# Mutating a nanobody against a Spirotrichea N6-adenine methyltransferase

A methionine, flexible and hydrophobic, projected from a helix at the heart of the modelled binding site on this N6-adenine methyltransferase from Spirotrichea. The binder was a nanobody. All structures and mutation effects described here were calculated, and none was measured in the laboratory.

Target sequence: MIKQNNFIENSVSVGEGEDNNSIMPDNFRERRDLEQYFFTKNTIEHLLSSFTMAVPNPEDLEKKLCLICAPTLAKAFHERLGLKITILDIDERFKELPGFKYFDLQAPIPFENEFEYILFDPPFFYITLDQMSKAIQVVANGKKDIKLMMSFMIRDEAQVKQSFKMFNLERTQYQLEYATVKPNRWENYGLYANVDLPMIKRMKKKGGSKW

Starting nanobody: QVQLQESGGGLVQAGGSLRLSCAASGNTSSIIATGWYRQAPGKERELVASIFINGITDYADSVKGRFTISRDNAKNTVYLQMNSLKPEDTAVYYCAAFLGYVTDDGFPFFLGIRYWGQGTQVTVSS

A model of the two together, with the target as the first chain:
Amino acid sequence: MIKQNNFIENSVSVGEGEDNNSIMPDNFRERRDLEQYFFTKNTIEHLLSSFTMAVPNPEDLEKKLCLICAPTLAKAFHERLGLKITILDIDERFKELPGFKYFDLQAPIPFENEFEYILFDPPFFYITLDQMSKAIQVVANGKKDIKLMMSFMIRDEAQVKQSFKMFNLERTQYQLEYATVKPNRWENYGLYANVDLPMIKRMKKKGGSKW
Amino acid sequence: QVQLQESGGGLVQAGGSLRLSCAASGNTSSIIATGWYRQAPGKERELVASIFINGITDYADSVKGRFTISRDNAKNTVYLQMNSLKPEDTAVYYCAAFLGYVTDDGFPFFLGIRYWGQGTQVTVSS
């Protein structure tokens, strides 16, 4: 049975004065109209480490990695490592990030790039999976072997695999943590990928350690 | 400053074994992860195996089950045991040390500072 309202209900805790587990200040609110949910500091650290180890040359990482709808990860790359990672987002509060590029998933505009990796943390409901798949294909810019990592609700895994079938996504073992989602609900979200990274492995293989 | 020295490369027949060593010197207390990378001619450098200060290990799919990464803290040395070698494993092997610190909860935080060894050649003949 569909659990769509469980995700929305979990986000209600944002305004209840819980400790902010994201890297953003407490007064920097997630935008509900964008279905915006920030990662915890722990998830930020894990993703930052995985990509840095996967592409250890910083100039290569800057060229090869595109973040979509994951601006707090882009902020961490910049503040922690001095890297200017491309971040595609519609939320212009992040325009001061040196890699920021305004991008509308519903009206994608192609541009020249050398991306080899995309990390995509999409809205789950107000934009269809087919629209988002088209937007990712625009960003891939004809590159058939693009390495894609994408978060989504596990209950919709079949729809994710169908809409993104050209990317050959499989669920990974990695448990995403969202700052305003209660920890006992994090298991509702998965990270899907067509590539393995350090400490992030697709589940069709032997399970990895958490981390 | 951290300095890394790889050793143990060489020529070996397919199906054979080699053990690579990555000896670290200098300010080694800040190393939170060590990775073995390889680069074949005309190809990009790729991660083969990694080991974190908390003992967690990770392997590329192409070497899982054949390669084992380990660490000897007394010698500040990370090893890569390579078994069942194939011609496709022919490459220059590099170690990299990643600096950071570990929180009281046991989680590593990356500082983004990293050091490379000079590399050691591994050649697997058929």

Residues are numbered sequentially along each chain, without an antibody numbering scheme. The methionine, target M53, was surrounded by binder Y37, F52, F98 and F110. The binder's CDR3 loop lay along target N42, E45, S49 and R80, while CDR2 faced the target loop carrying P198, M199 and K201. Each step mutated the working design, meaning the best one so far, and was compared with it.

## Step 1: D58->G and R114->E

With D58->G in CDR2 and R114->E in CDR3, predicted binding was much weaker. Binder D58 had rested on target P198, hydrogen-bonded to the M199 backbone and formed a salt bridge with K201. Binder R114 had donated a hydrogen bond to the backbone of target P56. Glycine and glutamate could not supply the same chemistry, but the variant could not be placed reliably, so its contacts were unknown.

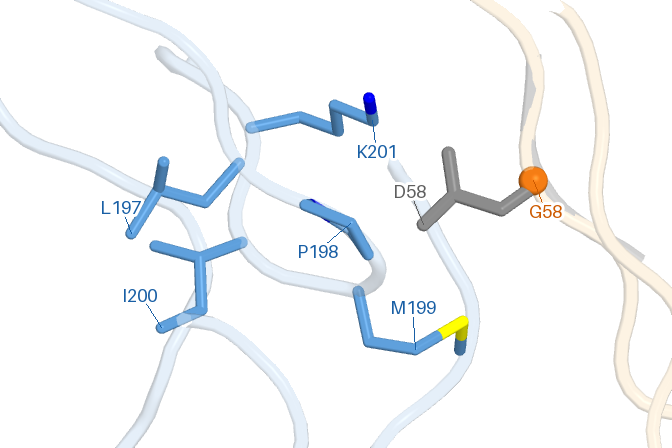
D58->G is shown near target P198, M199 and K201 with the variant laid onto the earlier pose, the old side chain in gray, the new residue in orange and the target in blue. Each close-up shows one of several predicted models, with close polar atoms joined by dashes; the text counts only contacts that most of the models share.

## Step 2: D58->S and Y59->L

The CDR2 pair D58->S and Y59->L was predicted to be very harmful. The short, neutral serine only grazed the target loop, and L59 lacked the backbone hydrogen bond that Y59 had made to target K201. The nanobody shifted and found other contacts, including salt bridges to target D196 and R202, which apparently did not compensate.

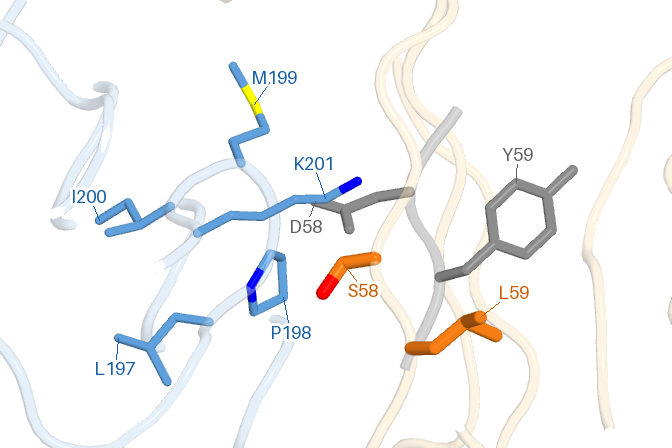
D58->S and Y59->L are shown beside the target loop from L197 to K201.

## Step 3: F52->L and F109->T

Combining F52->L in CDR2 with F109->T in CDR3 made predicted binding weaker. Leucine kept contact with target M199 but no longer reached M53, and threonine kept target R80 but lost E45. Both smaller side chains probably covered less surface, although their separate costs could not be told apart.

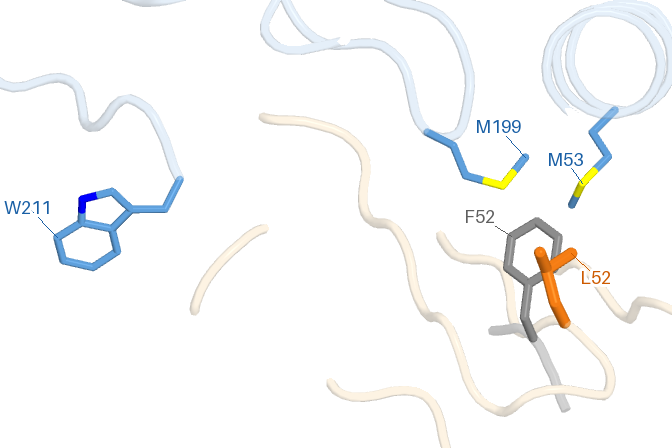
F52->L is shown with target M53, M199 and W211.

## Step 4: F52->E

On its own, F52->E gave much weaker predicted binding. The phenylalanine had touched both target M53 and M199, whereas glutamate touched only M199. A likely cost was placing a carboxylate beside nonpolar methionines, where it would lose water without gaining a charged partner.

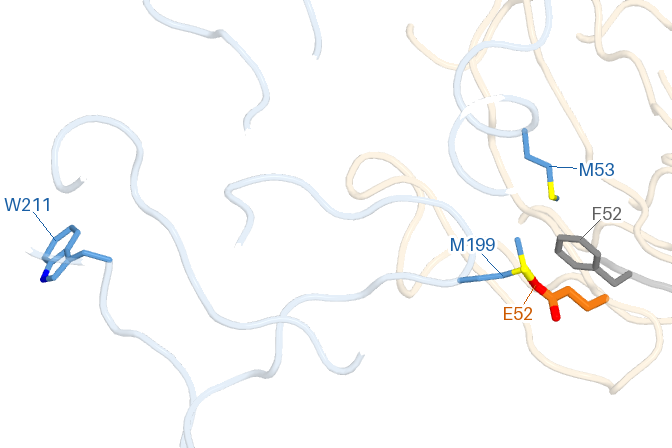
F52->E appears beside target M53, M199 and W211.

## Step 5: F98->W and G106->Y

The CDR3 mutations F98->W and G106->Y were together predicted to be harmful. Tryptophan retained the contact with target M53 and added T52, while binder position 106 had no stable partner before or after. The nanobody moved, perhaps to accommodate the larger ring or because losing glycine restricted the loop.

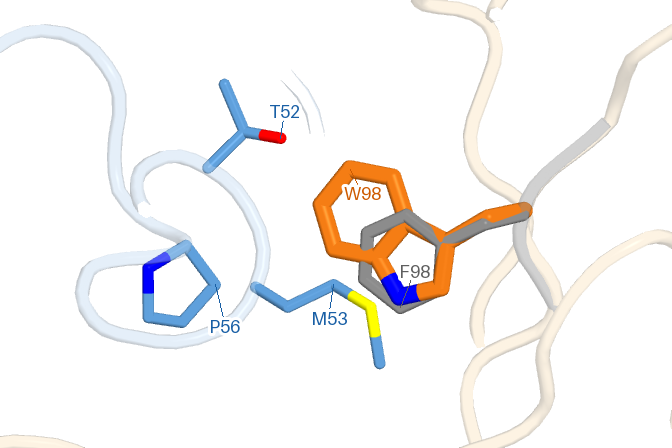
F98->W is shown near target T52, M53 and P56, with the old binder laid onto the new pose.

## Step 6: F98->H and F107->W

After F98->H and F107->W, predicted binding was about the same, and the working design was retained. Histidine still lay against target M53, suggesting that a more polar ring could serve there. In CDR3, residue 107 moved from target N42 to H46 as the pose changed. New contacts with target P198, K201 and R202 brought no clear net benefit.

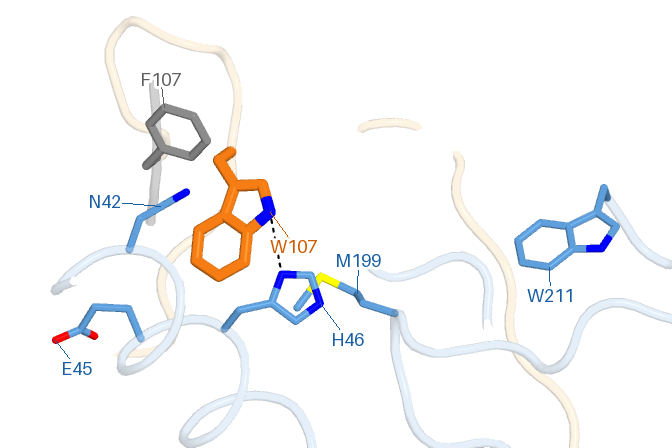
F107->W is shown among target N42, E45, H46, M199 and W211.

## Step 7: F52->W and R114->E

Pairing F52->W with R114->E left predicted binding much weaker. No dependable model showed what became of the old contacts with target M53, M199 and P56. Tryptophan may have crowded the methionines, or the charge reversal may have been costly. R114->E had also appeared in step 1, but neither step isolated it.

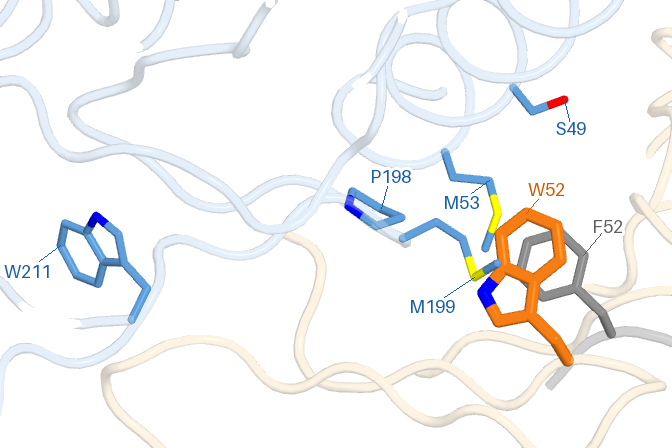
F52->W is drawn with target S49, M53, P198, M199 and W211.

## Step 8: N54->W and G112->S

N54->W in CDR2, together with G112->S in CDR3, was predicted to be strongly harmful. Binder N54 had lacked a lasting target contact, and G112 had only brushed target L81. Those sparse contacts did not explain the result, and the variant's position on the target was uncertain.

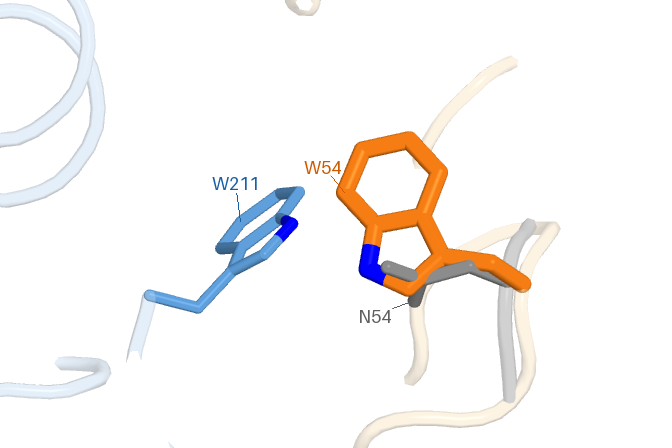
N54->W is shown near target W211, with the variant laid onto the earlier pose.

## Step 9: D58->N and F107->Y

With D58->N and F107->Y, predicted binding was weaker. In a shifted pose, asparagine touched target L197 and P198 but lacked aspartate's bonds to M199 and K201. Tyrosine kept target N42 and added a hydrogen bond to E177. Since asparagine resembles aspartate in size, the missing charge was a plausible cause, though the tyrosine could have contributed.

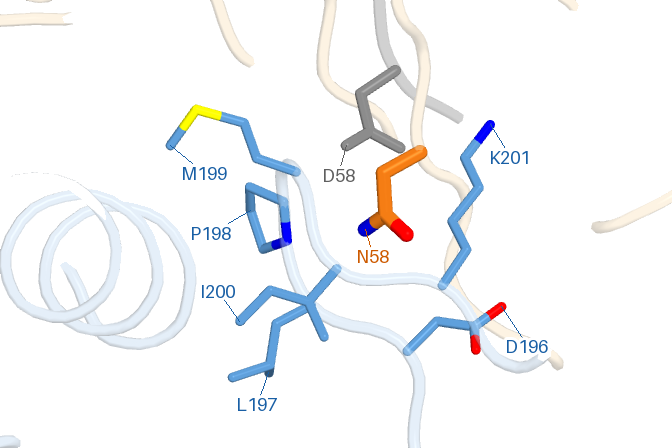
D58->N is shown against the target loop from D196 to K201.

## Step 10: D58->V

The single mutation D58->V made predicted binding much weaker, and no trustworthy pose emerged. Valine's branched, nonpolar side chain could reproduce neither the hydrogen bond to target M199 nor the salt bridge with K201. This step isolated position 58 and supported the inference that aspartate suited that loop. The starting nanobody remained the working design.

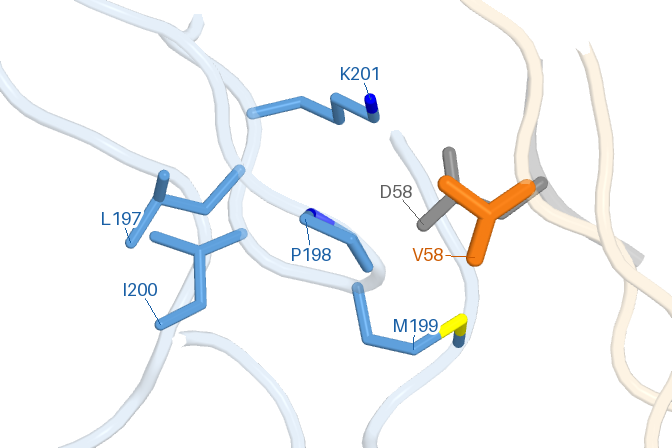
D58->V is shown near target P198, M199 and K201, with the variant laid onto the earlier pose.

## Step 11: F107->V and P108->Y

The adjacent CDR3 mutations F107->V and P108->Y were predicted to be helpful, and both entered the working design. Valine preserved the contact with target N42. Tyrosine, like proline, only skimmed target E45, though it also approached M199.

The clearer changes lay elsewhere. The backbone of binder T57 hydrogen-bonded to target K201, and binder D61 and K64 formed salt bridges with target R202 and D196, respectively. Replacing a bulky ring and a rigid proline may have let the nanobody settle better, but neither mutation could be credited alone.

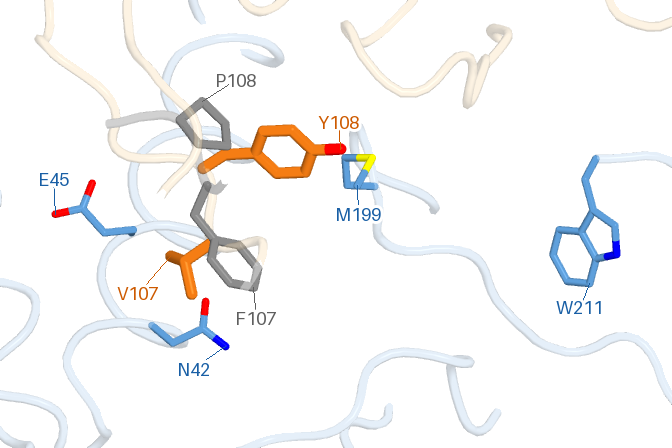
F107->V and P108->Y are shown with target N42, E45, M199 and W211.

## Step 12: T57->E

T57->E in CDR2 was predicted to be harmless, but it offered no clear gain and was not kept. Both residues bonded to target K201 through their backbone, which probably explained why the side chain mattered so little.

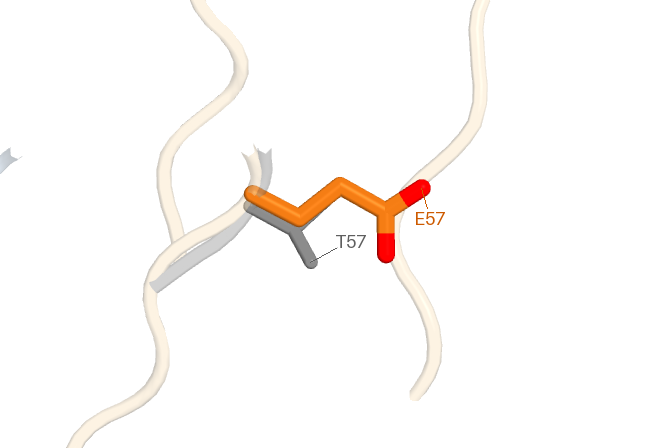
T57->E is shown with no target residue close enough to be drawn.

## Step 13: F110->L

F110->L in CDR3 gave weaker predicted binding. In the working design, the phenylalanine lay against target L48, S49, T52 and L81, with backbone hydrogen bonds to E45 and R80. Leucine kept only S49 and R80 while adding M53, and binder I56 lost contact with target M199. In this setting, the larger ring seemed to fit the helical surface better.

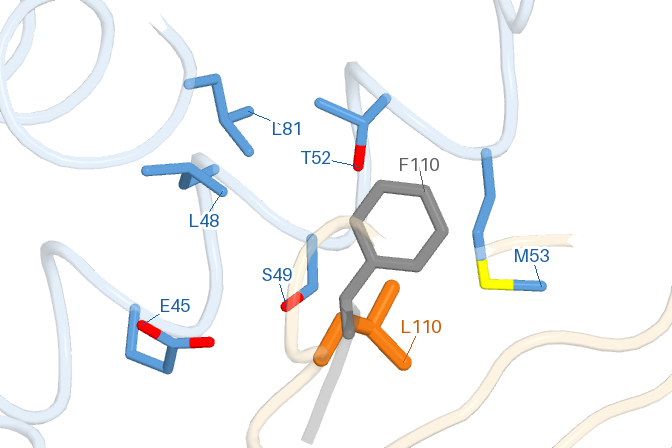
F110->L is shown among target E45, L48, S49, T52, M53 and L81.

## Step 14: F52->Q and Y59->F

F52->Q and Y59->F left predicted binding essentially unchanged, and neither was carried forward. Glutamine held target M199 but gave up M53 and P198, while binder residue 59 had no persistent contact in either form. The contrast with step 4 suggested that position 52 tolerated polarity better than negative charge, although the surrounding sequences differed.

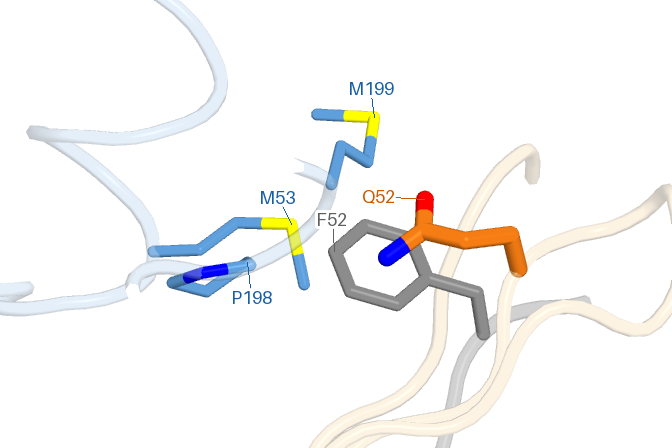
F52->Q appears beside target M53, P198 and M199.

## Step 15: F52->L and F109->V

With F52->L and F109->V, predicted binding was stronger, and the variant became the working design. Each side chain touched less than before: leucine retained only target M199, and valine only target E45. Nearby, the backbone of binder Y108 gained a hydrogen bond to target S49, while binder F110 gained target M53 and lost T52 and its bond to E45.

The benefit may therefore have come from reseating CDR3. F52->L had been part of a harmful pair in step 3, but with threonine at 109 and the original residues at 107 and 108.

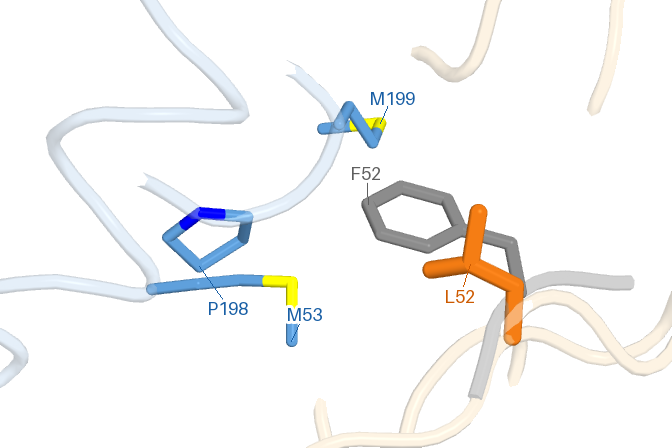
F52->L is drawn with target M53, P198 and M199.

## Step 16: L52->Y

L52->Y was predicted to be roughly neutral, so leucine stayed. Tyrosine reached target M53 as well as M199, but binder D58 lost contact with target P198, and binder R114 no longer lay against target P56. The gains and losses may have cancelled.

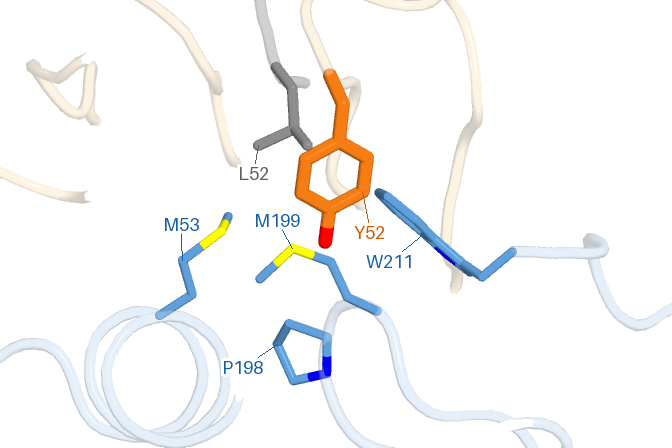
L52->Y is shown with target M53, P198, M199 and W211.

## Step 17: F110->L

F110->L, applied to the current working design, made predicted binding stronger and was kept. Leucine preserved the contacts with target S49 and M53 and the backbone hydrogen bond to R80. It added contact with target T52 and a backbone hydrogen bond to S49, while binder L52 now reached target M53.

The same mutation had been predicted to be harmful in step 13, and only positions 52 and 109 differed between the two backgrounds. Those changes had apparently created a setting that suited leucine, so the value of this mutation depended on its neighbours.

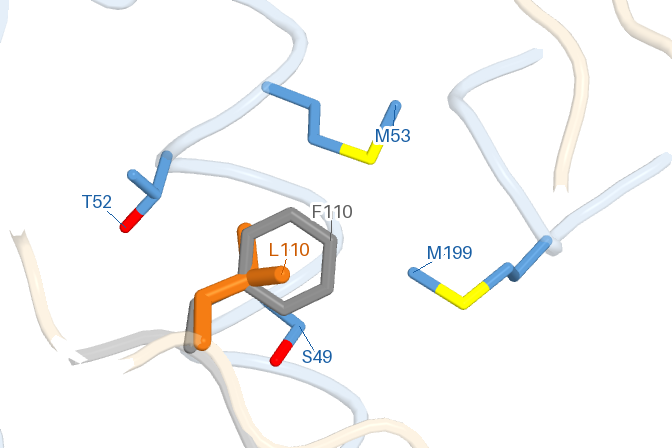
F110->L is shown against target S49, T52, M53 and M199.

## Step 18: Y59->D and L110->A

Y59->D with L110->A was predicted to be harmful, and the pair was discarded. Alanine kept the backbone hydrogen bonds to target S49 and R80 but did not reach T52 or M53. Lost nonpolar contact was a likely cause. Binder residue 59 still had no stable target partner, although an effect of its new charge could not be excluded.

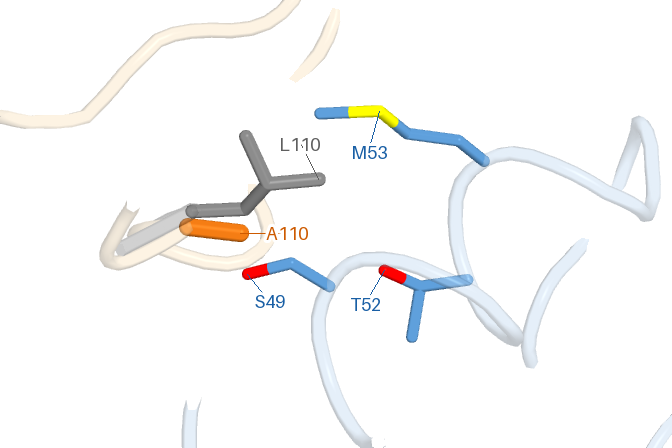
L110->A is shown beside target S49, T52 and M53.

## The final design and what the target favored

The best design was that of step 17, which carried F52->L, F107->V, P108->Y, F109->V and F110->L. Its predicted binding was much stronger than at the start, and its interface was modelled with confidence.

Final nanobody: QVQLQESGGGLVQAGGSLRLSCAASGNTSSIIATGWYRQAPGKERELVASILINGITDYADSVKGRFTISRDNAKNTVYLQMNSLKPEDTAVYYCAAFLGYVTDDGVYVLLGIRYWGQGTQVTVSS

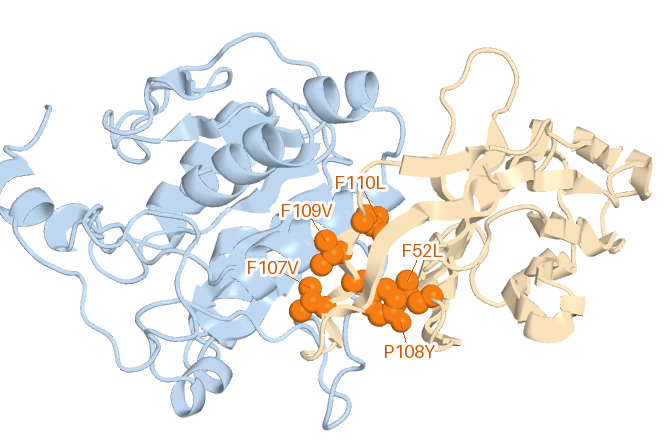
The whole final complex is shown with the target in pale blue, the binder in pale orange and the side chains that differ from the start as orange spheres.

The predictions favored a largely nonpolar cover over target M53 and P56, supplied by binder A33, Y37, L52, F98, L110 and W116. Position 52 accepted leucine, tyrosine or, in one pairing, glutamine. Along the target helix from N42 to M53, the favored CDR3 combined V107, Y108, V109 and L110, with aliphatic side chains touching the helix and the backbone hydrogen-bonding to target S49 and R80. Leucine at 110 was preferred only once L52 and V109 were present.

At the target loop from D196 to R202, the predictions favored keeping binder D58, although its only clear final contact was with target P198. Around it, the binder's T57 backbone held target K201, and the charged binder residues D61 and K64 paired with target R202 and D196.

The clearest things to avoid, by prediction, were glutamate at binder position 52 and the loss of aspartate at 58. Glutamate at 114, alanine at 110 and tryptophan at 54 or 98 also appeared unfavorable, though each was seen only alongside another mutation.